# Designing a minibinder for Regulator of competence-specific protein

The target is Regulator of competence-specific protein, from Burkholderiales.

Target sequence: MSSDFVAYVHELLAPLGNVRSKRMFGGVGIYINDLFCALIADDYLYFKGDDENEAEFIAVDCPPFTYEKEGQLFSMRYYRAPDEALDNPHEMSRWARLGLAAALRKAANPKAKAKKAQPKVSKKLSPTQLS

Starting binder sequence: SYSYKELKKMTSDFLDDAMDKGYNFKEAVSEFKKVLSANKKITEKEYKIAMYILYPLIAMFSKH

This is the structural model for those sequences.
Amino acid sequence: MSSDFVAYVHELLAPLGNVRSKRMFGGVGIYINDLFCALIADDYLYFKGDDENEAEFIAVDCPPFTYEKEGQLFSMRYYRAPDEALDNPHEMSRWARLGLAAALRKAANPKAKAKKAQPKVSKKLSPTQLS
Amino acid sequence: SYSYKELKKMTSDFLDDAMDKGYNFKEAVSEFKKVLSANKKITEKEYKIAMYILYPLIAMFSKH
Repeated sequence: MSSDFVAYVHELLAPLGNVRSKRMFGGVGIYINDLFCALIADDYLYFKGDDENEAEFIAVDCPPFTYEKEGQLFSMRYYRAPDEALDNPHEMSRWARLGLAAALRKAANPKAKAKKAQPKVSKKLSPTQLS
Repeated sequence: SYSYKELKKMTSDFLDDAMDKGYNFKEAVSEFKKVLSANKKITEKEYKIAMYILYPLIAMFSKH
């Protein structure tokens, strides 16, 4: 991942607000108005996704941020920015607003945070997965 | 106790929050261990599985 790419993404996102980036986990996290909205990993830009916006990304064949290791598929709900976003500032703004809206929804909904497993449930691991 | 699906969701949700907070690799790993150790319902086996899930999720951010 090149510093020129990060700087380019910063410039394209500037119309949306105060853009800040931070190195994390070997990639770059991107915050707009202090909200984590996007990440750069392995030379690709990904926008934050949720139930409300993911269909937009899927409709243009932009897959989720996914990693395969030892036959296991691991993913996060971040969707690759369409090529048009990287080539056209107006398209970048449109796609980035989808990510920003997802970040705003997360910040505004404390019950979404409570959906994390906070288990006091004594259920055992699934026999089909771990027995 | 937790199913594998529940451990995957717990781990990805934690990491999503860690990114909101701007944690680096060491901070994220250290904090997740604290969260798991404070969880009185997690078994030792489930703890190991959660850590097995965390590292590939973090590795997704690196060039390889």

However believable they look, the structures and binding effects described here are computed, not measured.

## Helix 1 and its neighboring loops

What happens when the binder takes D13E and D20T, both in helix 1? D13 rests against target K116, while D20 forms salt bridges with target K48 and K106.

Result: The mutant comes out behind in the prediction, so the starting sequence remains the working design. E13 finds no lasting partner, T20 hydrogen-bonds to target K106, and binder M19 picks up target L39. Losing the salt bridges is a plausible cost, though D13E may contribute.

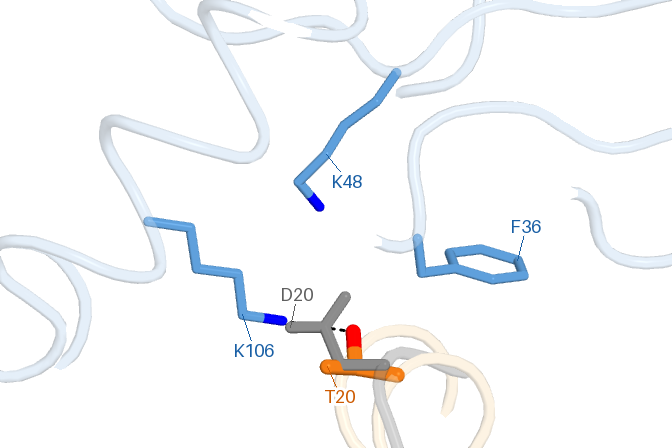
D20T beside target F36, K48 and K106, with the old side chain in gray, the new one in orange and target residues in blue. In every panel, a dashed line is a polar contact in that particular model; the text counts only contacts that most of the models share.

How do the binder's loop mutations Y2S and Y23R fare? Y2 has no consistent contact with the target, and Y23 only grazes target M24 and F25.

Result: The predicted effect is strongly negative, and the binder cannot be placed reliably. Such sparse contacts do not explain the loss; perhaps one of the tyrosines supports the binder's own fold.

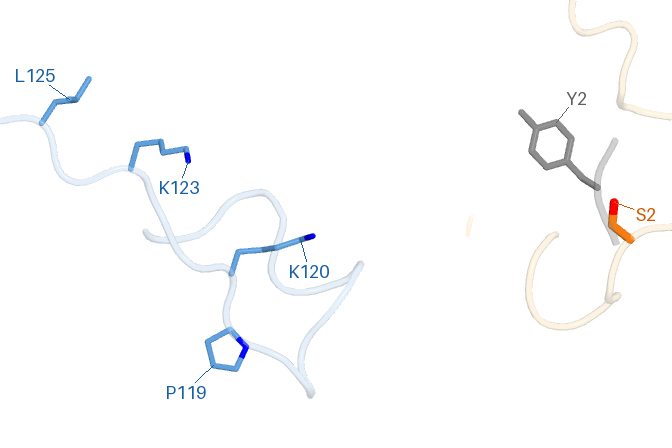
Y2S, shown with target P119, K120, K123 and L125.

What follows from K9E and D20N in helix 1? Binder K9 has no regular partner on the target, whereas D20 pairs with target K48 and K106.

Result: This pair comes out far behind in the prediction, with no dependable binding arrangement. Asparagine keeps roughly the shape of aspartate without the charge that complements the lysines, which may matter, but so may the charge reversal at position 9.

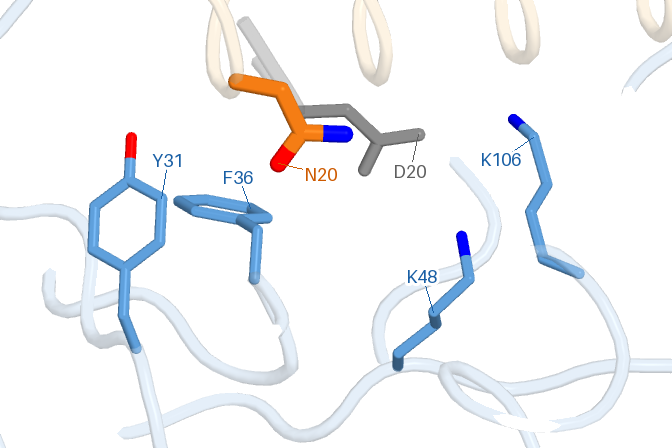
D20N among target Y31, F36, K48 and K106.

## Side chains facing target F25, M76 and K106

How does the binder respond to S12A in helix 1 with I58M in helix 3? S12 brushes target M76, and I58 lies against target F25.

Result: The mutant comes out ahead in the prediction and becomes the working design. A12 lightly touches target S75 and M76, and M58 stays against target F25, so the contacts explain little. Alanine may stabilize the helix, or flexible methionine may fit the ring better.

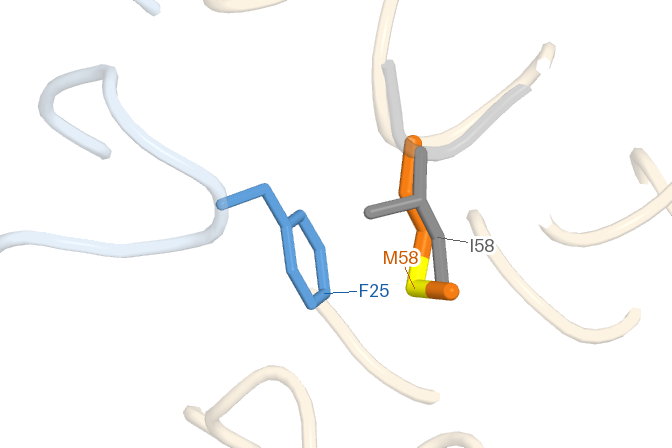
I58M next to target F25.

What do K8L and D16S do in helix 1? Binder K8 hydrogen-bonds to the backbone of target L73. Binder D16 makes salt bridges with target K48 and K106, and both touches and hydrogen-bonds to target Y78.

Result: The predicted effect is large and negative, leaving the binder's placement uncertain. Leucine's side chain cannot hydrogen-bond and serine cannot form salt bridges, so either loss could be responsible.

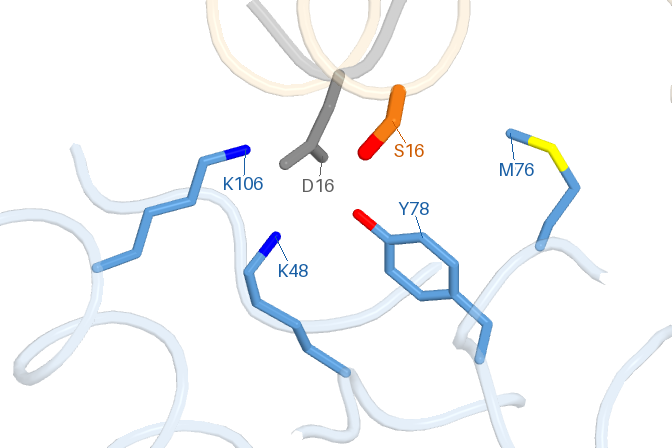
D16S with target K48, M76, Y78 and K106.

Where does M19L in helix 1, paired with L57K in helix 3, leave the binder? M19 nestles among target M24, F25, F36 and Y78, and its backbone hydrogen-bonds to target Y31. Binder L57 touches target F74.

Result: It comes out far behind in the prediction, and no trustworthy complex emerges. Branched leucine may fit the aromatic pocket poorly, or lysine may bring an unwelcome charge to a nonpolar contact.

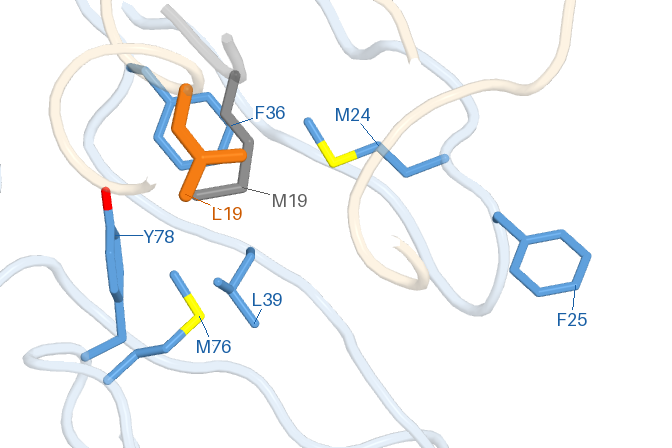
M19L amid target M24, F25, F36, L39, M76 and Y78.

What about D16I alone? In the working design, this helix 1 aspartate engages target K48, K106 and Y78.

Result: The predicted effect is sharply negative, with no well-defined binding mode. This time position 16 alone accounts for the outcome. Like serine, isoleucine lacks a negative charge, which suggests that the lysines and the tyrosine hydroxyl favor a carboxylate here.

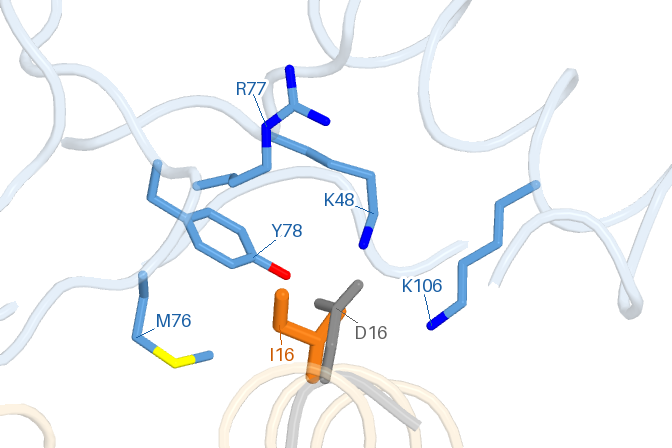
D16I laid onto the working design's pose, near target K48, Y78 and K106.

How do D17E in helix 1 and A28F in helix 2 turn out? Binder D17 forms a salt bridge with target K106 and touches target K113, while binder A28 meets target F25.

Result: The prediction puts this mutant far behind and cannot settle where it sits. Glutamate preserves the charge, so the much bulkier phenylalanine is the likelier cause, although this pair cannot separate the two.

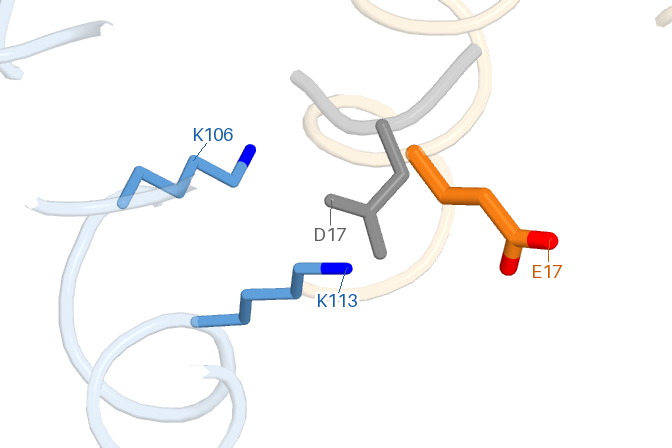
D17E alongside target K106 and K113.

What is the effect of A28V in helix 2 with S62A in the binder's tail? A28 contacts target F25, and S62 lies against target G26.

Result: The predicted effect is positive, and both mutations join the working design. Each keeps the same partner, while binder D20 loses its salt bridge to target K48. The contacts offer no clear explanation. Valine may fill the space beside the ring more snugly, or alanine may suit the target loop better.

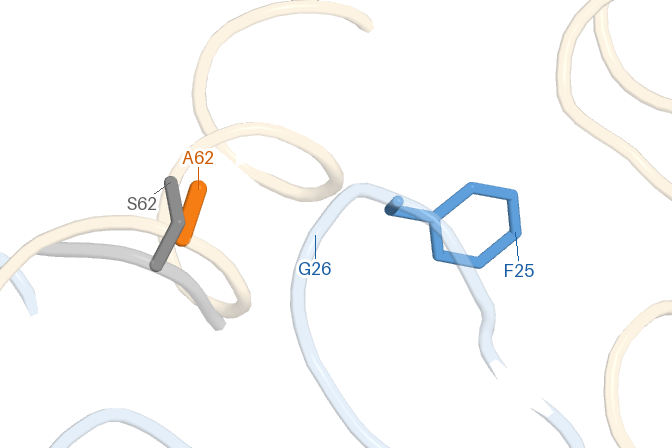
S62A beside target F25 and G26.

## The target strand bearing Q72 and F74

What does L57H do in helix 3? Binder L57 now leans on target F74 and M76.

Result: The mutant comes out far behind in the prediction, without a reliable position on the target. Histidine is more polar than leucine, as is the lysine tried earlier, so this spot probably favors a hydrophobic side chain.

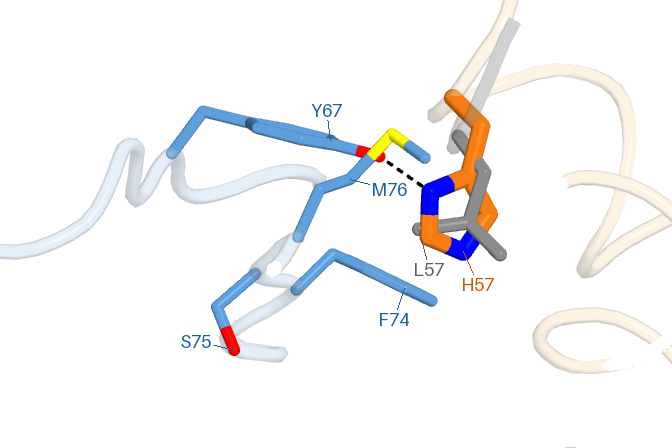
L57H with target Y67, F74, S75 and M76.

How does Y4M, early in helix 1, compare with the working design? Binder Y4 hydrogen-bonds to target Q72.

Result: The predicted effect is about neutral, and Y4 is retained. M4 makes no persistent contact, the binder shifts, and its K8 now hydrogen-bonds to target Q72. That replacement bond may offset the lost one.

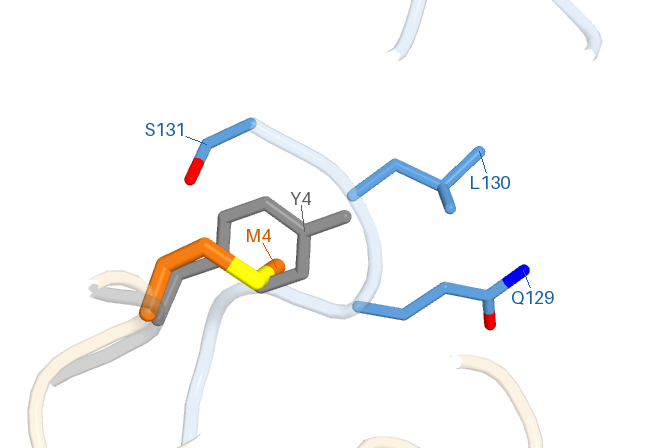
Y4M with the old binder laid onto the new pose, showing target Q129, L130 and S131.

## The nonpolar patch around target F25 and F36

What happens with V28F by itself? This valine in the binder's helix 2 sits against target F25.

Result: A strongly negative effect is predicted, and the geometry of the complex becomes unclear. Both mutants carrying F28 fare badly, whereas alanine and valine are accommodated, suggesting too little room for a ring.

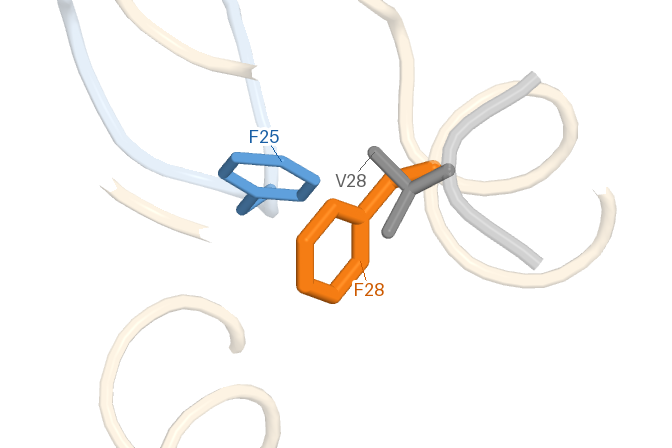
V28F beside target F25.

How does the binder take L15F in helix 1 and G22L in the following loop? L15 contacts target F25 and M76, and the backbone of G22 hydrogen-bonds to target K22.

Result: The mutant lands far behind in the prediction, with no convincing placement. Phenylalanine may crowd the patch, or the loop may need a backbone shape that glycine adopts more readily than leucine.

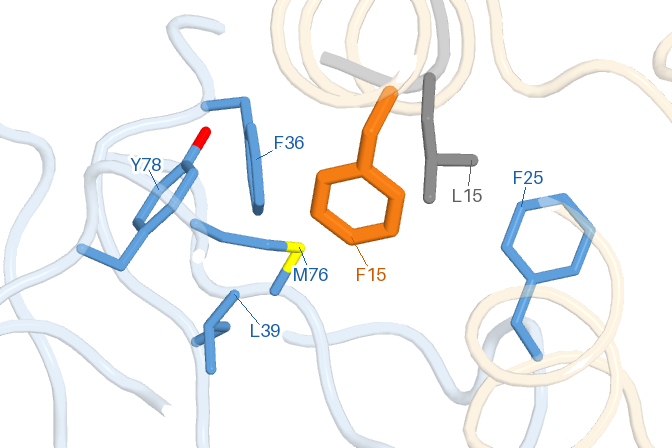
L15F among target F25, F36, L39, M76 and Y78.

What comes of M19V in helix 1 with F61R in helix 3? Binder M19 touches target M24, F36, M76 and Y78, with a backbone hydrogen bond to target Y31. Binder F61 lies against target M24, F25, L39 and F65.

Result: The predicted effect is heavily negative, and no clear bound arrangement appears. Valine may be too short to fill the pocket, and arginine would put charge on an oily surface. Either could be enough.

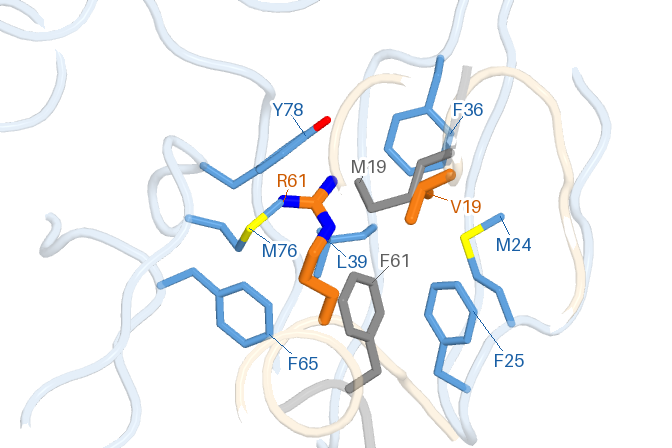
F61R and M19V laid onto the working design's pose, with target M24, F25, F36, L39, F65 and Y78.

And M19R together with M60Y? Binder M19 occupies the pocket lined by target F36 and Y78, while M60 in helix 3 reaches target F65, T66, Y67, F74, S75 and M76.

Result: This combination comes out far behind in the prediction, its orientation unresolved. Burying arginine is probably costly, and rigid tyrosine may not follow the surface as methionine does. Every M19 replacement so far has a companion mutation, so its own share is unknown.

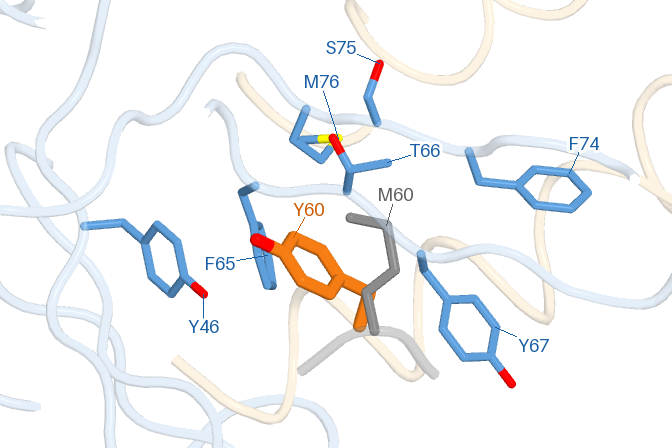
M60Y laid onto the working design's pose, near target F65, Y67, F74 and M76.

## Helix 3 and the binder's tail

What do F61V and A62L do where helix 3 meets the tail? Binder F61 contacts target M24, F25, L39 and F65, and A62 touches target G26.

Result: The predicted effect is strongly negative. V61 touches target F25, G27 and F65 but misses M24 and L39, while L62 moves onto target F25. Binder D20 regains its salt bridge with target K48. Removing the ring may leave a gap, though the larger leucine could also disturb the fit.

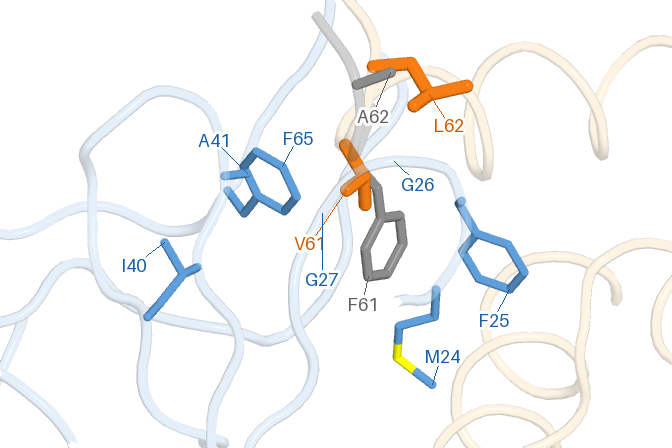
F61V and A62L with target M24, F25, G26, G27 and F65.

How do M60W and A62V fare? Binder M60 spans target F65 to Y67 and F74 to M76, and A62 rests by target G26.

Result: The mutant comes out far behind in the prediction, and the binder shifts. W60 meets target A41, F65 and Y67, while V62 touches target F25 and forms a backbone-to-backbone hydrogen bond with it. Binder K8 gains contact with target F74, P56 with target K69, and D20 a salt bridge with target K48. Extra bulk at either mutated position may force a poorer fit despite these new contacts.

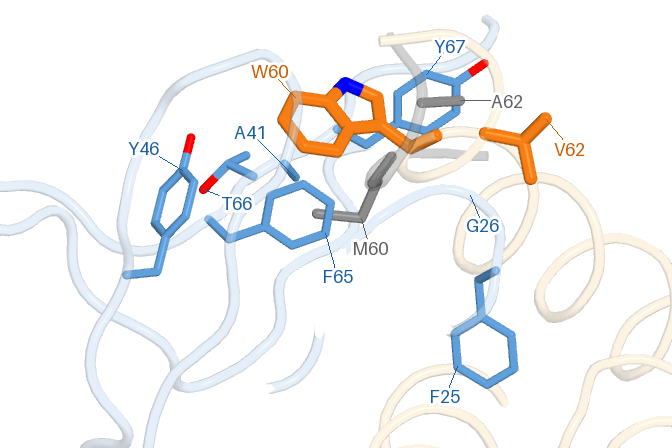
M60W and A62V near target F25, G26, A41, F65 and Y67.

What does M58W do on its own? The binder's methionine in helix 3 lies against target F25.

Result: The predicted effect is large and negative, and the binder has no assured position. Isoleucine and methionine both fit here, so tryptophan's broad, rigid rings are probably too big.

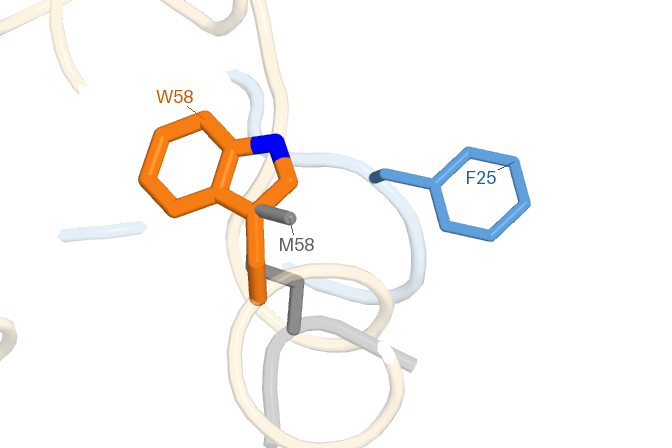
M58W next to target F25.

What is the effect of P56V within helix 3? Binder P56 contacts target Y67 and F74.

Result: The mutant comes out ahead in the prediction and becomes the working design. V56 keeps both partners and adds target K69, which binder Y52 now touches too. Binder K8 gains contact with target F74 and takes over from Y4 in hydrogen-bonding to target Q72, while binder M60 loses target S75 and M76. Valine restores the backbone NH that proline lacks, which may regularize the helix while keeping a nonpolar face toward the rings.

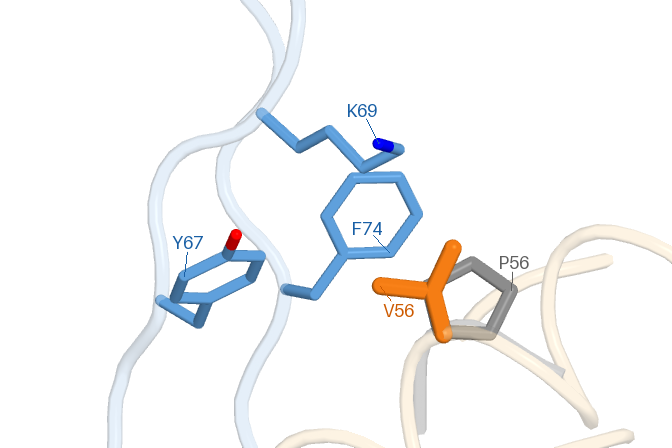
P56V with target Y67, K69 and F74.

## The interface as a whole

The best design carries S12A, A28V, P56V, I58M and S62A. It comes out far ahead of the start in the prediction, and its interface is modelled with confidence.

Final sequence: SYSYKELKKMTADFLDDAMDKGYNFKEVVSEFKKVLSANKKITEKEYKIAMYILYVLMAMFAKH

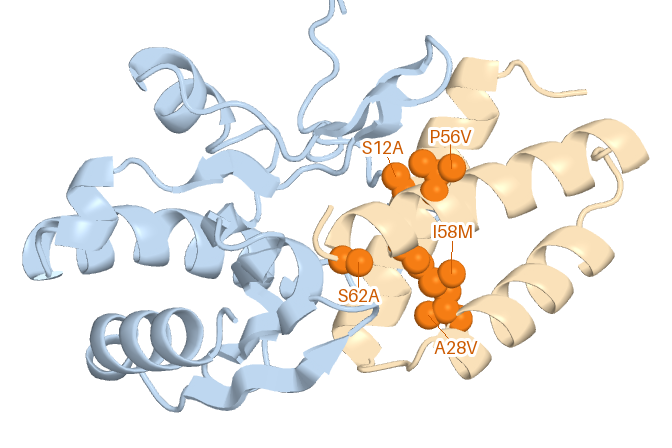
The whole final complex, with the target in pale blue, the binder in pale orange and side chains that differ from the start as orange spheres.

The predictions favor a closely fitted hydrophobic face with an acidic edge. On that edge, binder D16 pairs with target K48 and K106 and hydrogen-bonds to target Y78, while binder D17 and D20 also engage target K106. The case for keeping a negative charge is clearest at position 16.

On the hydrophobic face, binder L15, M19 and F61 cover the patch around target F25 and M76, and binder V56 and M60 meet target Y67 and F74. Valine is favored over proline at binder position 56, and leucine over histidine at 57. Beside target F25, the predictions favor moderately sized nonpolar residues such as V28 and M58. These two, like the small alanines at 12 and 62, show a benefit only as part of a pair. Binder Y4 appears more forgiving.

The predictions argue against removing the charge at binder position 16, adding polarity at 57, or placing large rings at 28 or 58. Paired mutations also suggest avoiding charged or shorter side chains at 19 and 61, a neutral residue at 20, and extra bulk at 15, 22, 60 and 62.